Scientist: The target is a eukaryotic glucosyltransferase 24 catalytic domain-containing protein: MFLDVLFPLDVRKMIYVDADQIVLTDLMELMELDLGGAPYGFTPFCDSRTSMEGFRFWKKGYWANHLAGRKYHISALYVIDLVKFRQIAAGDRLRGQYQGLSSDPNSLSNLDQDLPNNMIHQVRIKSLPQEWLWCETWCDDASKPYAKTIDLVS

The starting minibinder is: QRRLVRPWEVSADGITVRARQLADGDNLVIHFVIEDGGKIRSAIVLLATRPKSDAEARRLLRAVLRAALRRRRRQ

Co-folded model of the target and the binder:
């Protein structure tokens, strides 16, 4: 995570969107969303498609114990409050853990999903409303009409 | 809504980064679109408090391009 050093100080927030996302609304809604003092927001994996429960790997083993009841988050879309991110030195905390977890510490996105979830106790995640990443694999059909972005599952 | 800045672009090794700066009410927004082999790979949207000069924008484009090249080698 090098976002705090990549952009100049007058950049206050950023949104990342992977190409596999269909954006159905103005992204300024996400830019204006209150992160509740968290440095960044990610959308959790959706729980509502119950037929997929057996495939939810984060509910067992390491992630279940590590998350301690918190959700596992997807990195295909996220928002960062760079002012807060810098204020709490989130970048240094994430880079330190990244170097401990990876044989290649210079990758910008090598652990872009696992790292924020791993660091959830030290660098808080605002769980975004599920409408900000609906996908057919994990979300029930009843929630699709409310989606603001749709993940095409790559 | 007023458009204040023309698009900027840099390319290397099949990756192209394009940026544009837009005024949206009181907000100054910078959109980056990252393409690999002619296909959109990702987008980044920034909220800024002041306009970026062409020189500042080029530095940002090159930084984003370097990051995109590093990520591609890891996939």
């Amino acid at each position: 995570m090098f976002l705090d050093v990549l952009f100049p100080l007058d950049v206050r927030k950023m949104i990342y969107v992977d190409a596999d996302q269909i954006v159905l609304t103005d992204l300024m809604e996400l830019m204006e969303l209150d992160l509740g003092g968290a440095p960044y927001g990610f959308t959790p994996f959706c729980d509502s498609r119950t037929s997929m429960e057996g495939f939810r790997f984060w509910k067992k083993g390491y992630w279940a114990n590590h998350l301690a009841g918190r959700k596992y988050h997807i990195s295909a879309l996220y928002v960062i409050d760079l002012v807060k991110f810098r204020q709490i030195a989130a970048g240094d905390r994430l880079r330190g853990q990244y170097q401990g977890l990876s044989s290649d510490p210079n990758s910008l996105s090598n652990l872009d999903q696992d790292l924020p979830n791993n660091m959830i106790h030290q660098v808080r995640i605002k769980s975004l409303p599920q409408e900000w990443l609906w996908c057919e694999t994990w979300c029930d059909d009843a929630s699709k009409p409310y989606a603001k972005t749709i993940d095409l599952v790559s | 809504q007023r458009r204040l800045v023309r698009p900027w672009e840099v390319s290397a090794d099949g990756i192209t980064v394009r940026a544009r700066q837009l005024a949206d009410g009181d907000n100054l927004v910078i959109h980056f679109v990252i393409e690999d082999g002619g296909k959109i790979r990702s987008a980044i949207v920034l909220l800024a408090t002041r306009p970026k000069s062409d020189a500042e924008a080029r530095r940002l484009l090159r930084a984003v391009l370097r990051a995109a090249l590093r990520r591609r080698r890891r996939q």

Colleague: All structures and binding effects here are computed predictions, not measurements.

Scientist: How do the binder replacements I40L and T49V alter the interaction?

Colleague: They greatly weaken predicted binding. Position 40 only grazes the target's A19 either way. In the binder's loop, V49 keeps the backbone hydrogen bond to target D10 but loses threonine's packing against target R12. Binder R50 also stops packing against D10, and binder E56 nears that like charge, so the loop probably fits less well.

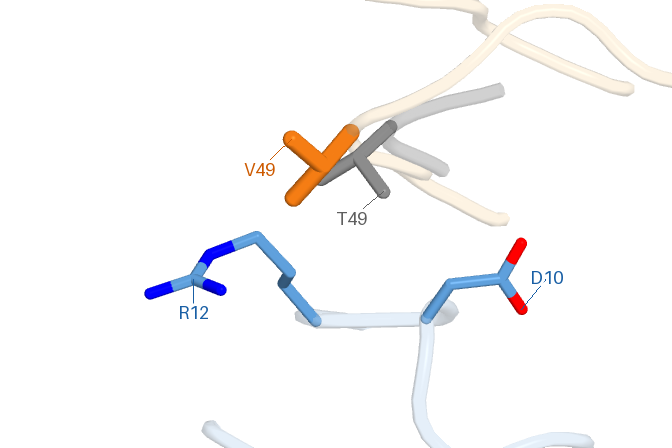
T49V beside target D10 and R12, with the old side chain gray, the new one orange and target residues blue. Throughout, dashed lines are the polar contacts of just the one model drawn; the description keeps to bonds found in a majority of the models.

Scientist: Is V45R with A48N and R74T an improvement on the starting template?

Colleague: No, it is predicted to be far worse. On the binder's pairing strand, R45 trades target M31 for L27, and N48 loses target V11. Polar side chains may suit these greasy spots poorly. A new hydrogen bond from helix residue T74 to target D112 does not compensate.

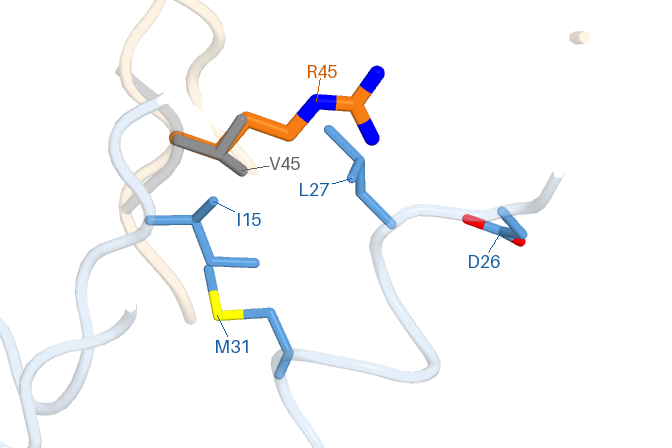
V45R with target I15, D26, L27 and M31.

Scientist: After A48V, L60N and R70V, does the binder attach better?

Colleague: No, less well in the model. V48 adds contact with target D10, and position 70 still has no steady partner. In the helix, L60 covers target F7 and P8, whereas polar N60 reaches only P8. That may be the cost, along with binder K52's lost salt bridge to D10.

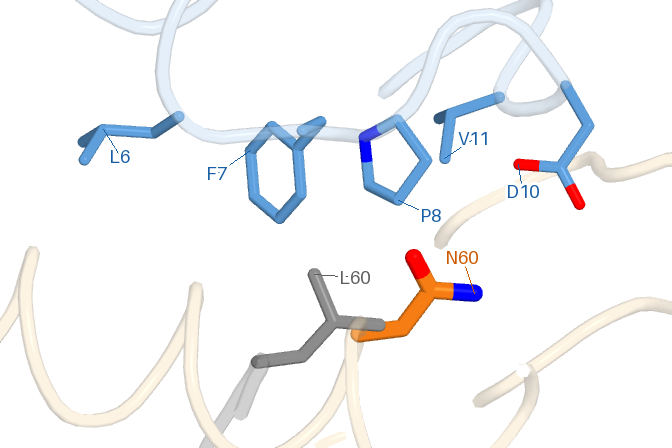
L60N with target L6, F7, P8, D10 and V11.

Scientist: Do S42E, L47V and K52L compromise binding?

Colleague: Yes, severely, by prediction. E42 gains a hydrogen bond to target Y16. However, the shorter V47, though still backbone-paired, stops packing against target K13, and L52 cannot form lysine's salt bridge to target D10. This step doesn't separate their effects.

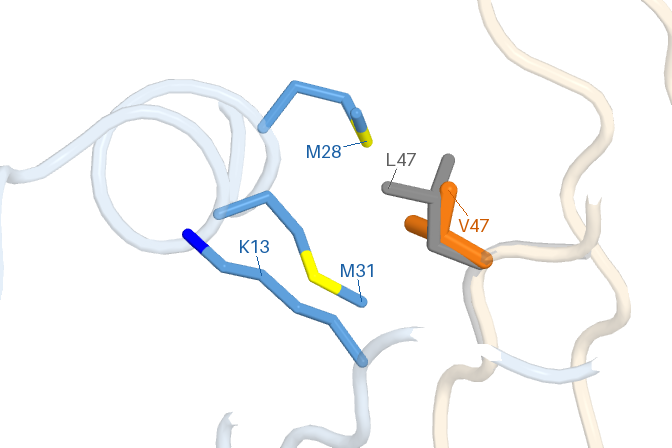
L47V with target K13, M28 and M31.

Scientist: Does the variant with T49D and L69K bind less well?

Colleague: No, it is expected to bind about as well, so the template stays. D49 loses threonine's contacts with target D10 and R12, and position 69 remains off the interface. The binder shifts, giving up backbone bonds to target V17 and A19 while gaining packing elsewhere, which may offset them.

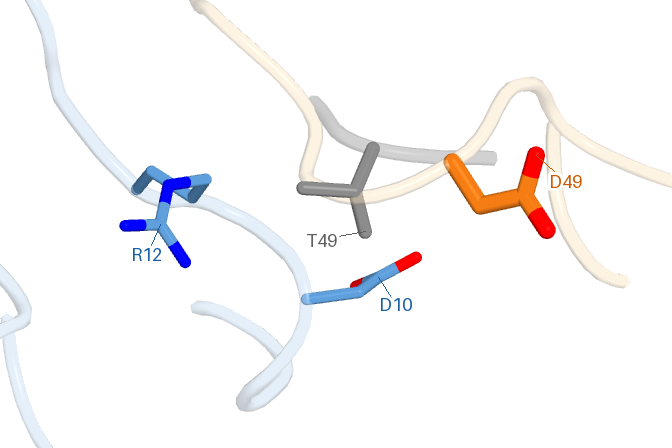
T49D with target D10 and R12.

Scientist: What do N27L and R50G do to the interaction?

Colleague: They leave its predicted strength about the same. These loop replacements remove a glancing contact with target M28 and the arginine's salt bridge to target D10, suggesting that this bridge is dispensable.

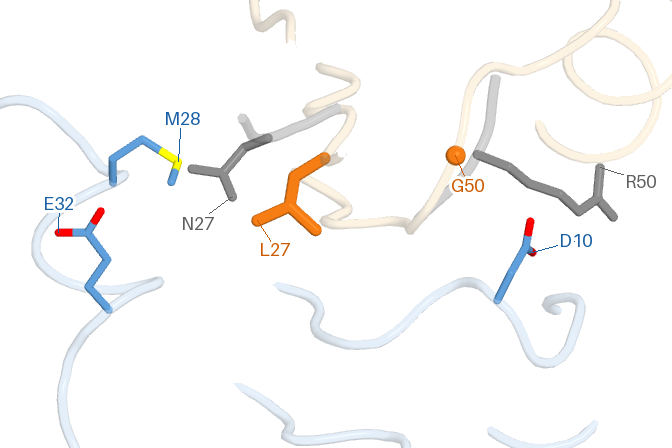
R50G and N27L with target D10, M28 and E32.

Scientist: Are A43R and R70E an improvement?

Colleague: Yes, predicted binding improves, and both enter the template. Strand residue R43 keeps the backbone bond to target V17 and adds a hydrogen bond to the backbone of target Q21. On the helix, E70 rests against target F2, where arginine has no steady contact. Either replacement could be responsible.

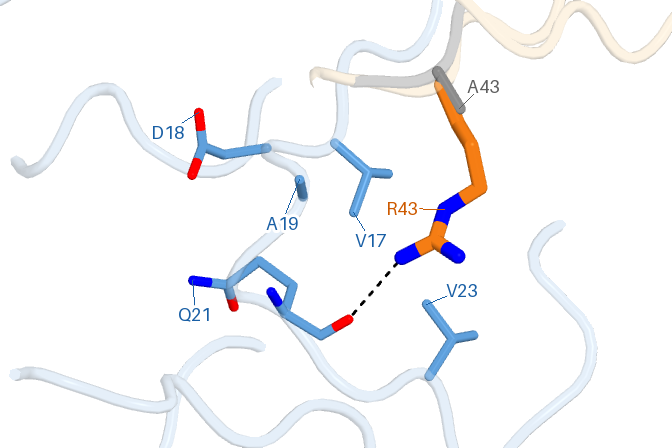
A43R with target V17, D18, A19, Q21 and V23.

Scientist: With I44L and R50K, does it attach better than this new template?

Colleague: No, about as before in the model. Strand position 44 swaps target M14 for Y16, and K50 engages target D10. The loop gains contacts while the helix loses some with target F7, plausibly an even trade.

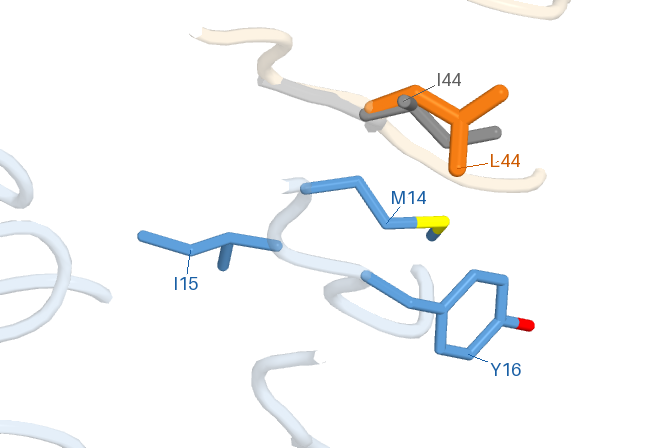
I44L with target M14, I15 and Y16.

Scientist: Does V45I compromise binding?

Colleague: No, its computed binding matches the template's, so valine stays. Isoleucine retains the backbone bond to target I15 and contact with M31, and adds packing against the target's I15 and L27. A slightly larger hydrophobic group seems to fit without net benefit.

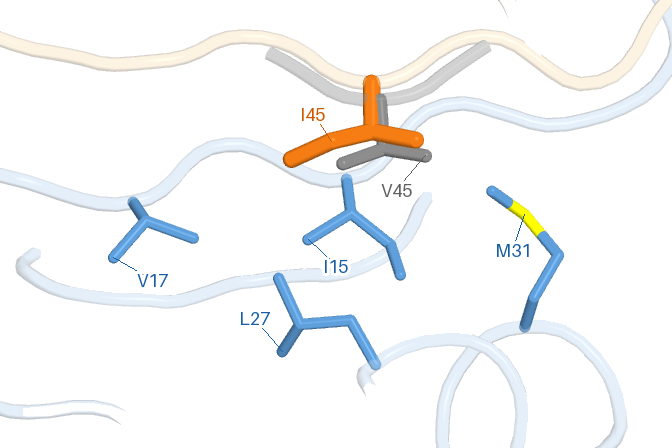
V45I with target I15, V17, L27 and M31.

Scientist: Does a variant carrying L46Y, A48Y and R66S bind less well?

Colleague: Yes, far less well, the prediction says. L46 lies against target F7, V11 and M14. Tyrosine there loses F7, despite reaching target P8 and hydrogen bonding to the backbone of target L6. Y48 adds target D10, while S66 lets go of L6. Two rings may crowd the strand, though the lost helix contact could also matter.

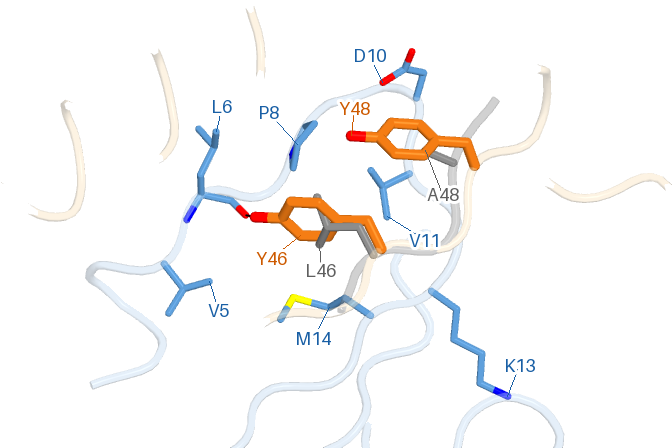
L46Y and A48Y with target L6, P8, D10, V11 and M14.

Scientist: How do I34V, T49D and A67F change the interaction?

Colleague: They enhance it in the model, and all three join the template. A67 scarcely reaches the target, whereas F67 spreads across its L3, L6, F7, M14 and Y16, apparently filling a hydrophobic hollow. D49 forms a salt bridge to target R12, despite sitting near the like charge of target D10. Position 34 has no steady contact. The ring is a likely contributor, but is not tested alone.

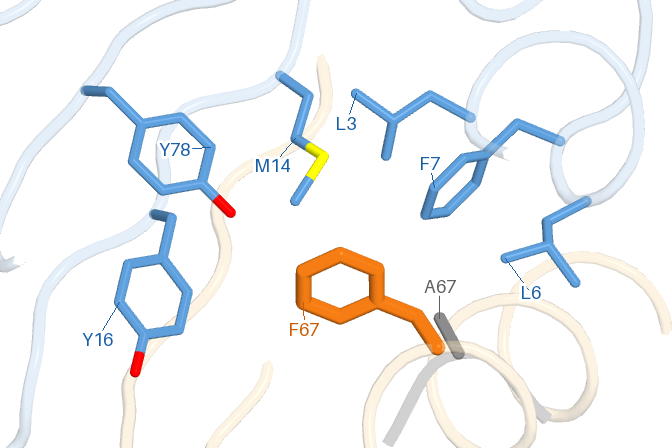
A67F with target L3, L6, F7, M14, Y16 and Y78.

Scientist: Is A48L an improvement on that?

Colleague: Yes, it is predicted to bind better and becomes the template. Both side chains touch target V11, but leucine probably buries more surface. Nearby, binder K52 regains its salt bridge to target D10, while D49 exchanges its bridge to target R12 for packing.

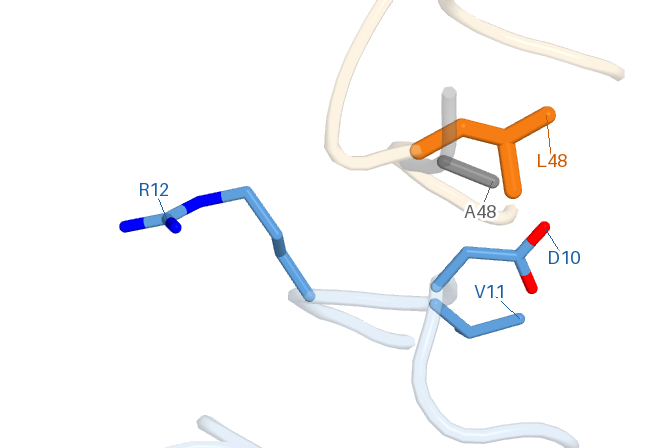
A48L with target D10, V11 and R12.

Scientist: Does the binder attach better after R41V, L46F and K52R?

Colleague: No, predicted attachment is much weaker. V41 preserves the backbone bond to target A19, and R52 the bridge to target D10. F46 has leucine's partners, but binder I44 and F67 lose target M14, and L48 loses target V11. The ring may displace its neighbours.

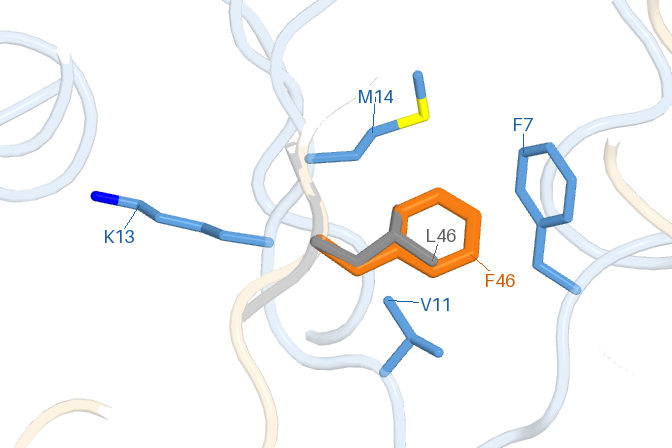
L46F with target F7, V11, K13 and M14.

Scientist: Do R41V, V45I and R50K compromise binding?

Colleague: No, the prediction is level with the template, which stays. V41 keeps its backbone bond, I45 again adds packing against target I15 and L27, and position 50 has no steady partner. R41V thus looks tolerable, pointing to L46F or K52R in the previous step.

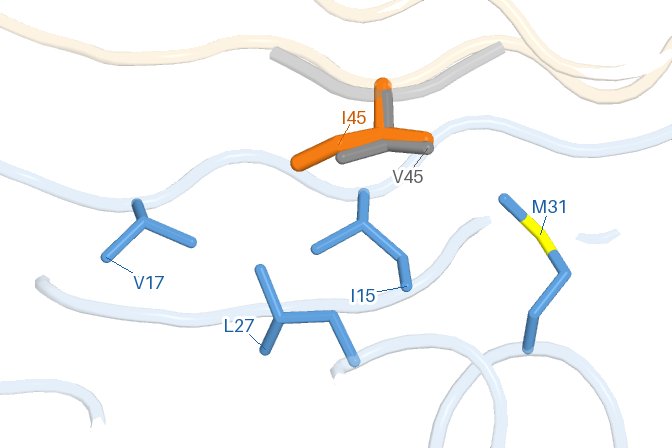
V45I amid target I15, V17, L27 and M31.

Scientist: Does combining I44L, L46F and R50K make it bind less well?

Colleague: Yes, modelled binding falls. K50 makes no steady contact, and F46 keeps leucine's partners, but binder positions 44 and 67 again lose target M14. Since I44L with R50K is neutral on an earlier template, crowding by F46 is the likelier cause.

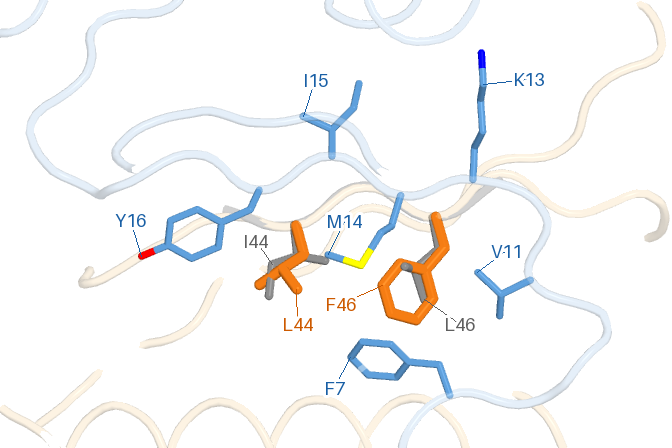
L46F and I44L with target F7, V11, M14 and Y16.

Scientist: What effect do V45P and R71F have?

Colleague: They diminish the predicted interaction. P45 retains a backbone bond to target I15 but loses M31, and proline generally suits strands poorly. F71 merely touches target D112, giving up arginine's salt bridge there and its hydrogen bond to target Y16. Either replacement could explain the drop.

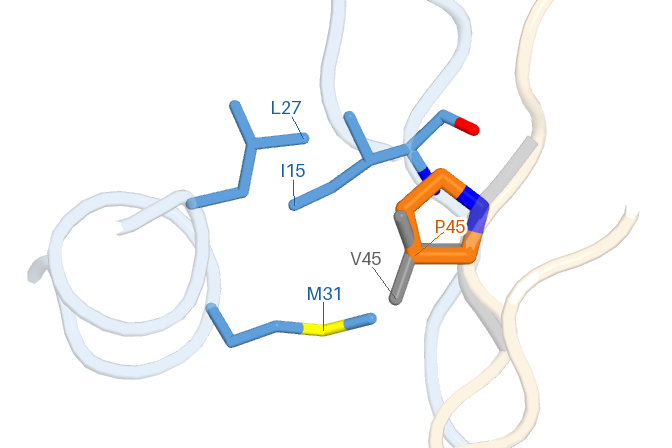
V45P with target I15, L27 and M31.

Scientist: Which design is best overall?

Colleague: The template carrying I34V, A43R, A48L, T49D, A67F and R70E. Its interface is confidently modelled, and it is predicted to bind far better than the start: QRRLVRPWEVSADGITVRARQLADGDNLVIHFVVEDGGKIRSRIVLLLDRPKSDAEARRLLRAVLRFALERRRRQ

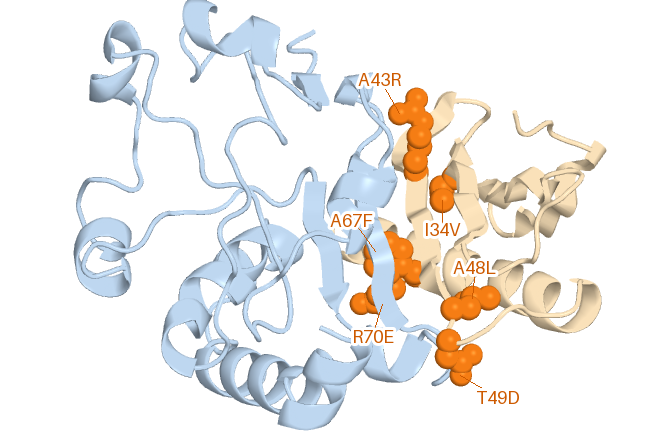
The final complex, with the target pale blue, the binder pale orange and side chains that differ from the start as orange spheres.

Scientist: So what does this target want from a binder?

Colleague: The predictions favor backbone pairing between binder positions 41 to 49 and the target stretch from D10 to A19, supported by aliphatic side chains. That means valine or isoleucine at 45 against target M31, and leucines at 46, 47 and 48, which together cover target F7, V11, K13 and M14. Leucine at 48 is the only gain shown in isolation.

On the helix, the favored design places L60 against target P8, an aromatic ring at 67 in the hydrophobic hollow, and R71 by target Y16 and D112. R43 and E70 are favored as a pair, and K52 offers a positive charge to target D10.

The predictions argue against rings at 46, arginine or proline at 45, asparagine at 48 or 60, a shorter side chain at 47, and removing the charge at 52 or 71, although each of those warnings comes from combined replacements.